# Fitting a minibinder to a TNase-like domain

How do you cover exposed aromatic rings when they lie among charged side chains and backbone groups that need hydrogen-bond partners? That was the problem posed by this site on a TNase-like domain-containing protein from Nitrospirales. The structures and outcomes here all reflect a prediction model's reading of the interface, not laboratory measurements.

Target sequence: MHKVAWIFMLTIVSVGLEAYGSVSDADFTRQTAHVVWVFDGDTIVVTLPGKSGNYEANLMAVDAAGWGEDGGSCYALEAAEFLRSLIFDKDIVITWDSADKIDRRGRLLVYAEIDGKDVNADVIRRGNAWVPRKYPADKKAEYIEIERVARESKIGLWETCPERYLKHRPPM

Starting 66-residue minibinder: MVYPEETVKQILEMSEEEFEEYITMIINMHAEGRGLSEEEKKKLLKSNKEFPKKEKKKYLEKKKKQ

Predicted starting complex, target first:
Amino acid sequence: MHKVAWIFMLTIVSVGLEAYGSVSDADFTRQTAHVVWVFDGDTIVVTLPGKSGNYEANLMAVDAAGWGEDGGSCYALEAAEFLRSLIFDKDIVITWDSADKIDRRGRLLVYAEIDGKDVNADVIRRGNAWVPRKYPADKKAEYIEIERVARESKIGLWETCPERYLKHRPPM
Amino acid sequence: MVYPEETVKQILEMSEEEFEEYITMIINMHAEGRGLSEEEKKKLLKSNKEFPKKEKKKYLEKKKKQ
């Protein structure tokens, strides 16, 4: 009984690791993904062609409003509703950064496009998100400029949110 | 992170009770994977429960017309 249970556990773990570890550089191509769910303003769940399961993905170089260490929740609902209105239950085209494609928690890191438009840029442009400065990203400089315009124009979160909710955001 | 292979159609066809159980499970998995506080999890769960009410209504009305 112990030996049979041990073998069964090893088989289950092996299968899980193989499925998880099958995502490789060859899988990181420009491809169409279907958006099954949108948790908030930067985190979604997608299907991938030829893969089973529903994959969590974050918008690369995007930190949506309401995602702060001190429970900063200003504009969080608005950011979520904006992203949902753009992509929920739709096909998007995803592309990948030259740096990390998967974060430490196993989430895909993607650039999303719909109808020829950059979704990552659009959430920033409309004041629903900012660009984290700490990590590399191919489009980082482009997105920082879009963020600067939104911030200086007082768009979205930049108009609505009190300074204390913004203190952990990138410098002006 | 990988979730059960539910389609949008399957999610929107759930009864109110089935959906409540489903979305609670999914949000708990997401929150644990992200290290969210209990307060953050509550806000996220509320948002994810409210969002599909309009979408579910639209889906069911479209299904009746077919």

At the start, the binder's N-terminal loop ran along target residues Ser52 to Glu56. Its three helices gathered around the target's Trp37, Phe39 and Phe88, with helix 2 also reaching Arg105 and Arg107, and helix 3 reaching Arg84. Each candidate was made from the best design so far, called the template, and compared with it.

## 1. M1R and V8I

With M1R and V8I, computed binding went down sharply. At the binder's N-terminus, Arg1 kept methionine's backbone hydrogen bonds to target Glu56 and Gly106. In helix 1, Ile8 lay against target Val36, Phe88 and Asp89, as valine had.

Farther away, binder Phe51 lost target Trp37, and binder Arg34 traded packing against target Arg107 for a salt bridge to Asp42. The unchanged contacts at the mutated positions did not explain so large a drop.

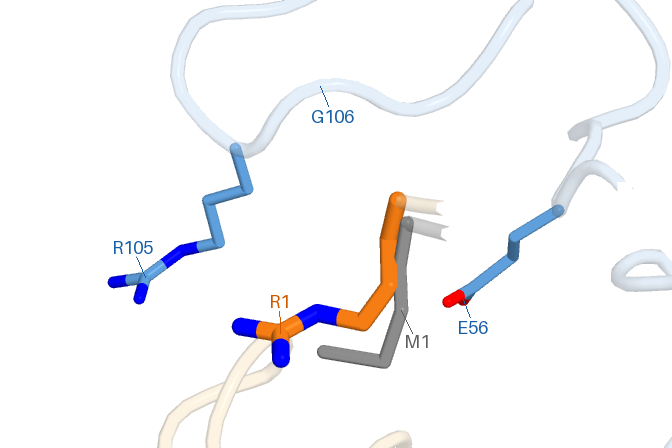
M1R beside target Glu56, Arg105 and Gly106, with the old side chain in gray, the new one in orange and target residues in blue. Here and below, any dashes link polar atoms that lie close in one sampled model; some don't hold up in repeat predictions, and the text doesn't count them.

## 2. R34E and N48Y

The candidate carrying R34E and N48Y came out far behind in the prediction. In helix 2, Arg34 had hydrogen-bonded to target Thr43 while sitting near the like-charged Arg107. Glu34 formed salt bridges with target Arg105 and Arg107, but met a like charge of its own in Glu56.

In helix 3, Tyr48 gave up asparagine's hydrogen bonds to target Trp37 and the Phe39 backbone, and leaned on Trp67. The binder shifted, and its Ile11, Phe19 and Ile27 lost their aromatic partners. That disruption probably outweighed the new salt bridges.

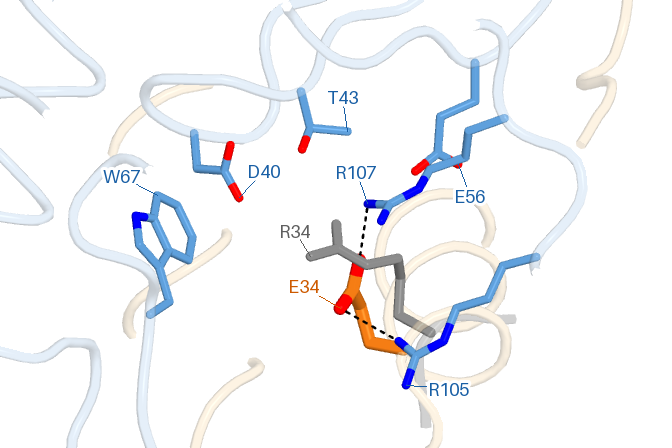
R34E among target Asp40, Thr43, Glu56, Arg105 and Arg107.

## 3. M1T and V2H

Together, M1T and V2H were computed to be strongly unfavorable. Binder Met1 had tied its backbone to target Glu56 and Gly106, whereas Thr1 only grazed Gly21 and Asn54. Binder Val2 had rested on target Gly53 and Tyr55, but His2 lay against Gly16 and Tyr20. The tip of the loop had moved off its partners, a plausible cause that could not be assigned to either mutation alone.

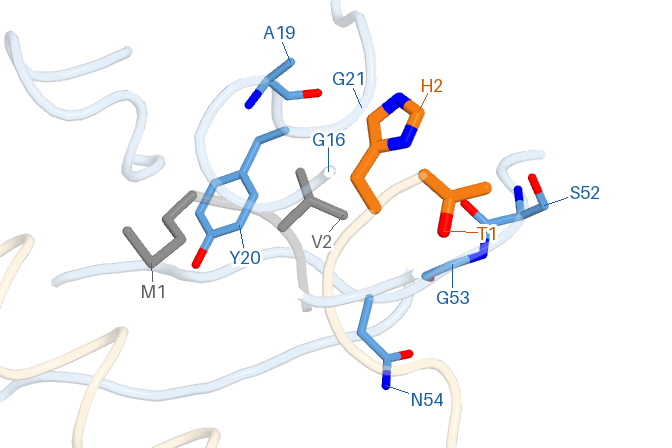
M1T and V2H, with the old binder laid onto the new pose, near target Gly16, Tyr20, Gly21, Gly53 and Asn54.

## 4. Y3W and F19L

Y3W with F19L sent computed binding a long way down. In the binder's loop, Tyr3 had packed against target Phe39, Val45 and Glu56 and paired its backbone with Asn54. Trp3 retained a hydrogen bond to target Glu56 but lost Val45 and that backbone pairing, and binder Met1 and Glu5 lost hydrogen bonds too.

In helix 2, Leu19 no longer held the contact that phenylalanine had made with target Trp37. Both a bulkier ring in the loop and a missing ring in the helix may have hurt.

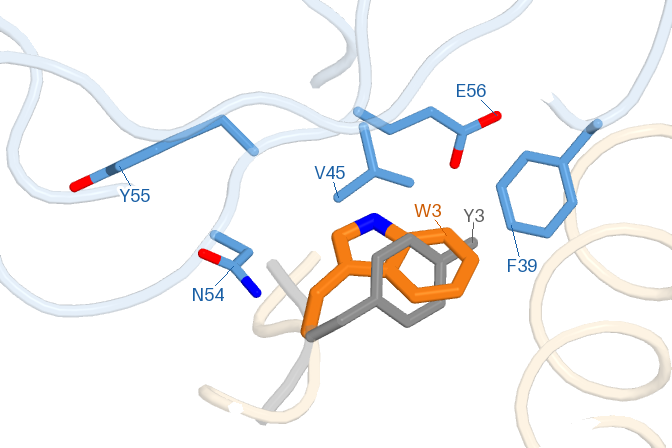
Y3W with target Phe39, Val45, Asn54, Tyr55 and Glu56.

## 5. Y3S and V8N

Y3S and V8N left the candidate far behind the template in the prediction. Binder Tyr3 had covered target Phe39 and Val45, and binder Val8 had covered Val36 and Phe88. The new binder could not be placed reliably, so its contacts were unknown. Small polar side chains presumably made poor covers for these nonpolar patches.

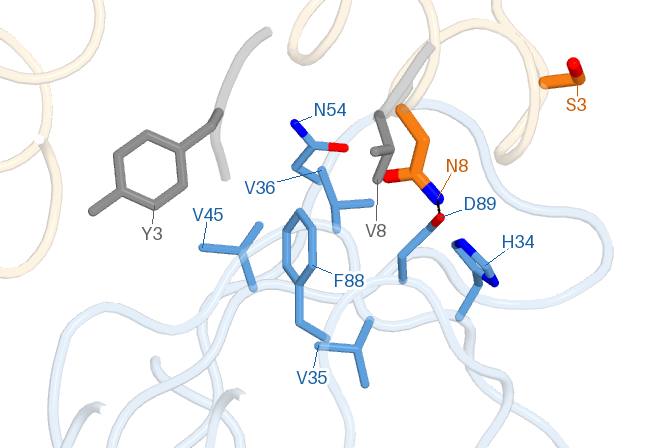
V8N and Y3S near target Val36, Val45, Asn54, Phe88 and Asp89.

## 6. G33A and N48Q

The pairing of G33A and N48Q was computed to be highly unfavorable. In helix 2, Ala33 preserved glycine's backbone hydrogen bond to target Arg105. Binder Gln48 still bonded to the backbone of target Phe39, but exchanged the bond to Trp37 for one to Arg84.

Meanwhile, binder Ser47 lost target Arg84, and binder Phe51 lost Trp37. Glutamine's extra methylene may have disturbed this network, although a cost from alanine could not be excluded.

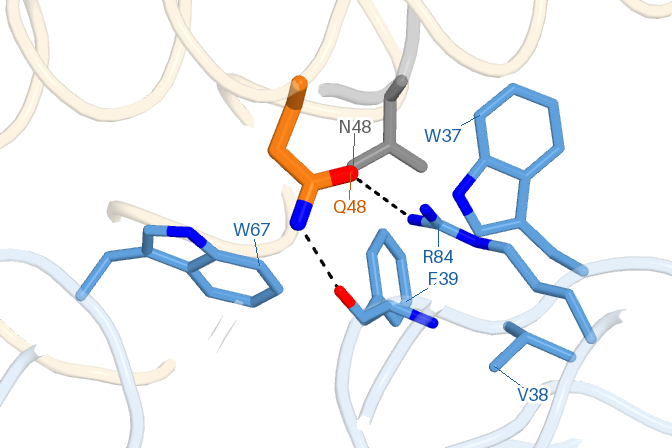
N48Q amid target Trp37, Val38, Phe39, Trp67 and Arg84.

## 7. M1T and F51E

Computed binding dropped steeply with M1T and F51E. No dependable bound arrangement emerged. In the template, Phe51 of helix 3 had nestled among target Trp37, Arg84 and Phe88, where a carboxylate would probably be costly to bury despite the nearby arginine. M1T, which had earlier accompanied the loss of the N-terminal backbone bonds, may have contributed as well.

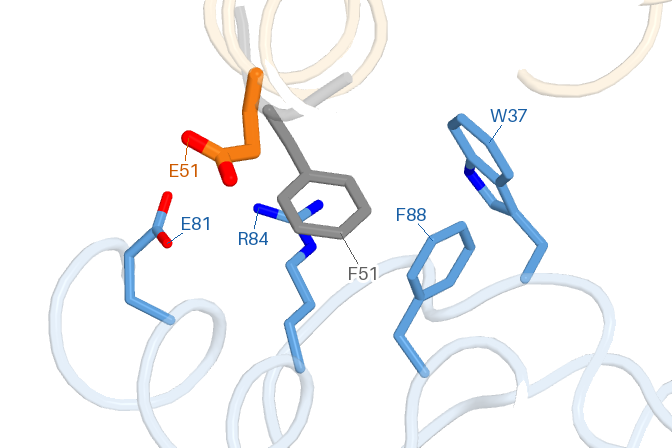
F51E, with the variant laid onto the earlier design's pose, beside target Trp37, Glu81, Arg84 and Phe88.

## 8. E6V and S47D

With E6V and S47D, the candidate came out ahead in the prediction. In helix 3, serine's hydrogen bond to target Arg84 became a salt bridge from Asp47, which also touched target Trp67. In the binder's loop, Val6 made the same backbone hydrogen bond to target Asn54 as glutamate had.

Charge pairing was the more visible explanation, but the mutations were not tested separately. Both were carried into the new template.

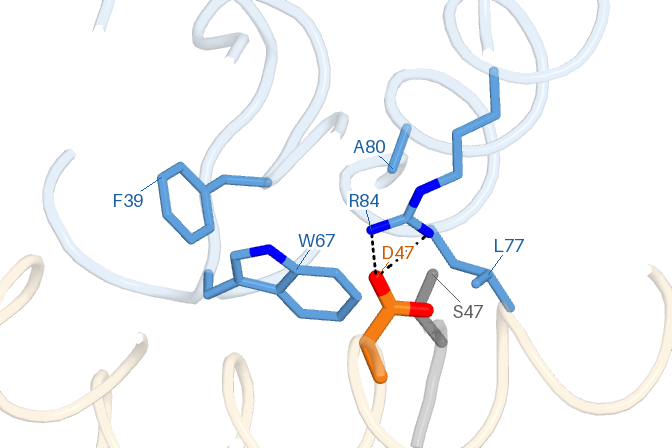
S47D with target Phe39, Trp67, Leu77, Ala80 and Arg84.

## 9. T7I and V8L

T7I plus V8L was computed to be very unfavorable. The binder's loop residue Thr7 had no lasting target contact, while Val8 had fitted against target Val36, Phe88 and Asp89. The candidate's placement was too uncertain to read new contacts. Isoleucine, asparagine and leucine at position 8 had now all accompanied large losses, suggesting a preference for valine's size and shape, though each came with a second mutation.

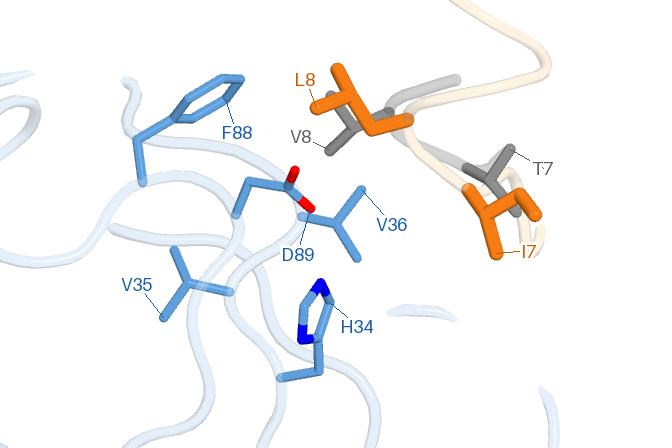
V8L and T7I near target His34, Val35, Val36, Phe88 and Asp89.

## 10. E5F and H30F

After E5F and H30F, computed binding went down. Binder Glu5 had lain along target Ser52 and Gly53, hydrogen-bonding to the latter's backbone, but Phe5 merely brushed Asn54. In helix 2, Phe30 kept histidine's contact with target Phe39 and also met Thr43 and Glu56, yet could not hydrogen-bond to that glutamate. A new salt bridge from binder Arg34 to target Glu56 apparently did not make up for the lost polar contacts.

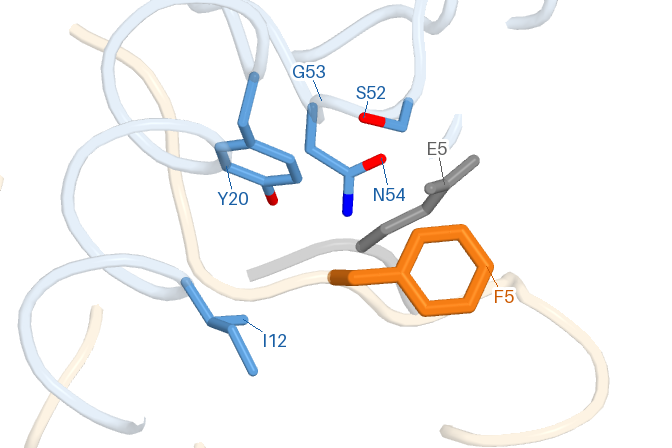
E5F beside target Tyr20, Ser52, Gly53 and Asn54.

## 11. D47F and N48H

The prediction put D47F with N48H far behind. Binder Phe47 spread across target Trp67, Leu77 and Ala80, at the price of aspartate's salt bridge to Arg84. Binder His48 reproduced asparagine's hydrogen bonds and packing with target Trp37 and Phe39. The missing charge pair was therefore the likelier cause, though histidine may have carried a cost that the contacts did not show.

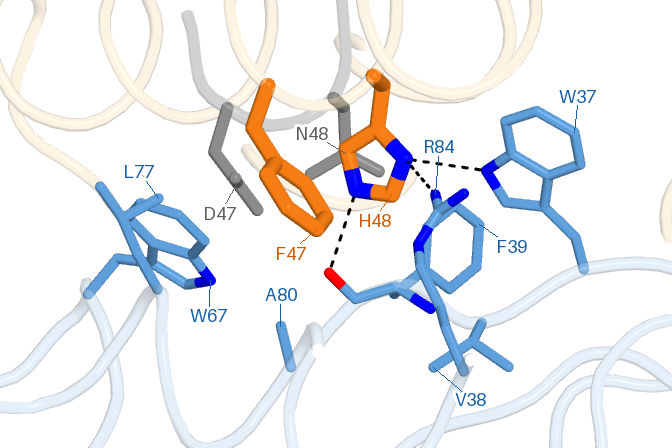
N48H and D47F among target Trp37, Phe39, Trp67, Leu77, Ala80 and Arg84.

## 12. G33S and E39K

G33S and E39K were computed to be favorable. Binder Ser33 maintained the backbone hydrogen bond to target Arg105. In helix 3, Glu39 had lacked a steady partner, whereas Lys39 lay against target Asp70. Binder Ser37 also gained a hydrogen bond to the backbone of target Glu69, and binder Lys43 and Asp47 reached Gly71 and Leu77, respectively, although binder Asn48 lost its packing against Trp37.

A positive charge plausibly suited this acidic target loop, even without a salt bridge. Both mutations joined the template.

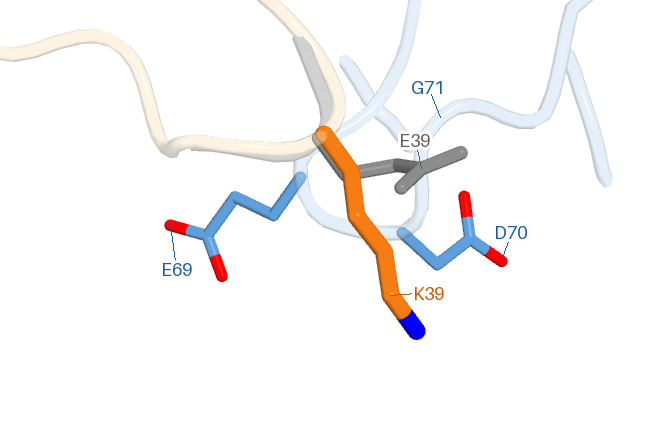
E39K next to target Glu69, Asp70 and Gly71.

## 13. L44M and P52G

Computed binding went up with L44M and P52G, both in helix 3. In the template, Leu44 had touched target Trp67, and the longer, more flexible Met44 reached Asp40 as well. Binder Gly52 kept little of proline's contact with target Trp37. Methionine may have fitted the surface better, or removing proline may have eased strain in the helix. The pair was carried forward.

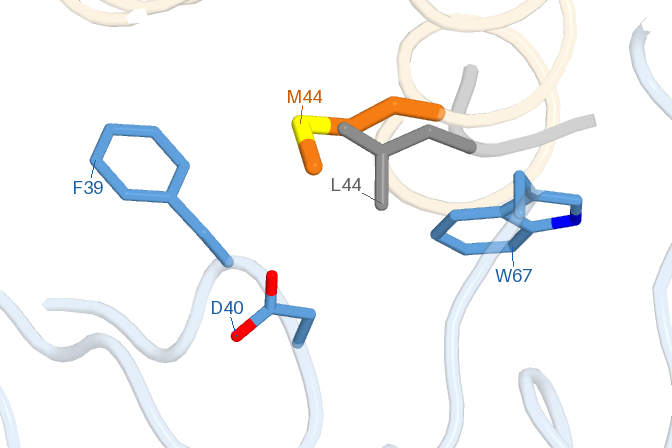
L44M with target Phe39, Asp40 and Trp67.

## 14. E18L and I23A

The candidate with E18L and I23A fell behind in the prediction. In helix 2, Glu18 had rested against target His2 and Trp6, and Ile23 against Trp37. Neither replacement held a steady contact, and binder Ser37 and Lys39 also let go of target Glu69 and Asp70. Alanine was probably too short to cover the tryptophan, though its share of the loss was not isolated.

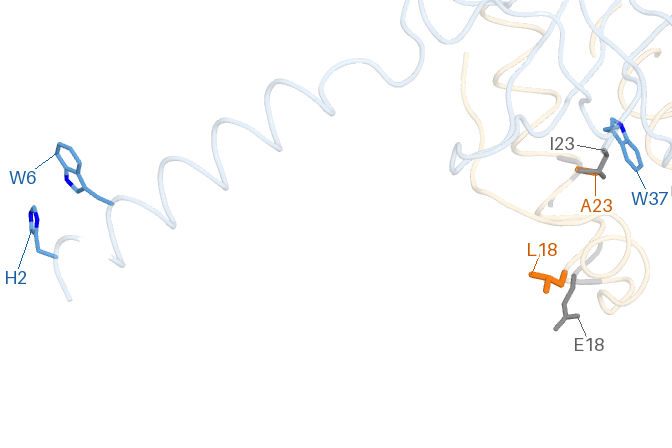
E18L and I23A near target His2, Trp6 and Trp37.

## 15. M1V and Y22Q

M1V combined with Y22Q was computed to be unfavorable. Binder Val1 retained the backbone bonds to target Glu56 and Gly106, but not methionine's packing against Glu56. In helix 2, Gln22 hydrogen-bonded to the backbone of target Trp6 and Ile7, where tyrosine had made no stable contact.

Other contacts rearranged too: binder Arg34 gained a salt bridge to target Asp40, while binder Tyr3 left target Phe39 and binder Pro4 lost its bond to Asn54. A loosened N-terminal loop may have outweighed the gains.

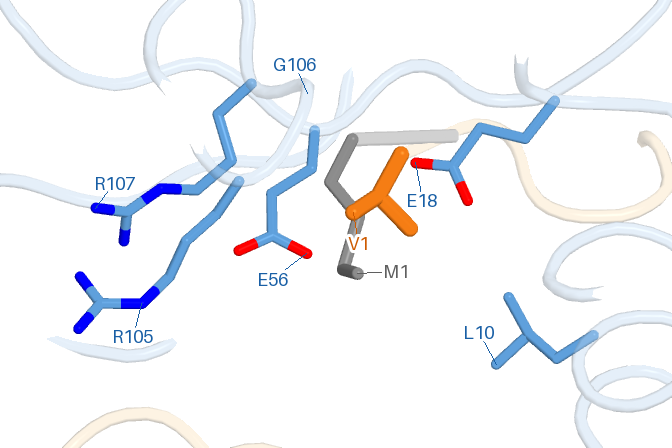
M1V beside target Glu56, Arg105, Gly106 and Arg107.

## 16. S15A and E18R

S15A and E18R left computed binding about level, and the template was kept. The binder's loop position 15 had no steady target contact as either serine or alanine. Binder Arg18 lost glutamate's contacts with target His2 and Trp6, suggesting that these mattered little. Target Trp37 lost binder Phe19 but gained Ile26, perhaps an even exchange.

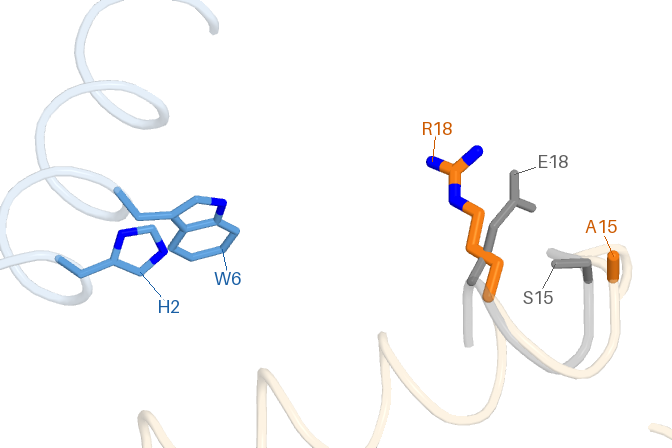
E18R and S15A with target His2 and Trp6.

## The resulting design

Candidate 13 was the best overall and came out far ahead of the start in the prediction. It carried E6V, G33S, E39K, L44M, S47D and P52G, and its interface was modelled with confidence.

Final sequence: MVYPEVTVKQILEMSEEEFEEYITMIINMHAESRGLSEKEKKKMLKDNKEFGKKEKKKYLEKKKKQ

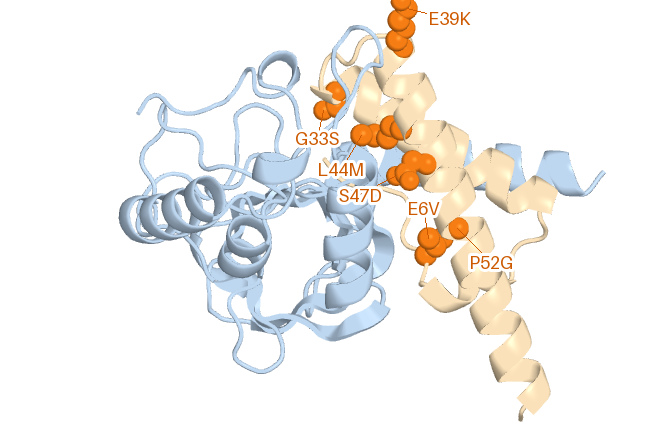
The whole final complex, with the target in pale blue, the binder in pale orange and side chains that differ from the start as orange spheres.

## What this target wants from a binder

The predictions favored hydrophobic cover for target Trp37, Phe39 and Phe88, supplied by binder Tyr3, Val8, Ile11, Phe19, Ile23, Ile26, Ile27 and Phe51. They also favored well-placed hydrogen bonds: from the binder's N-terminal backbone to target Asn54, Glu56 and Gly106, from binder His30 to target Glu56, and from the short amide of binder Asn48 to target Trp37 and the Phe39 backbone.

Along helix 3, the preferred designs had an acid at position 47 facing target Arg84, a base at 39 beside target Asp70, and a flexible nonpolar side chain at 44 against target Trp67. Because mutations came in pairs, these individual preferences remained inferences.

The predictions argued against replacing binder Met1, Tyr3, Val8 or Asn48, even with similar residues, against shrinking or charging the hydrophobic cover, and against trading a polar partnership for aromatic bulk.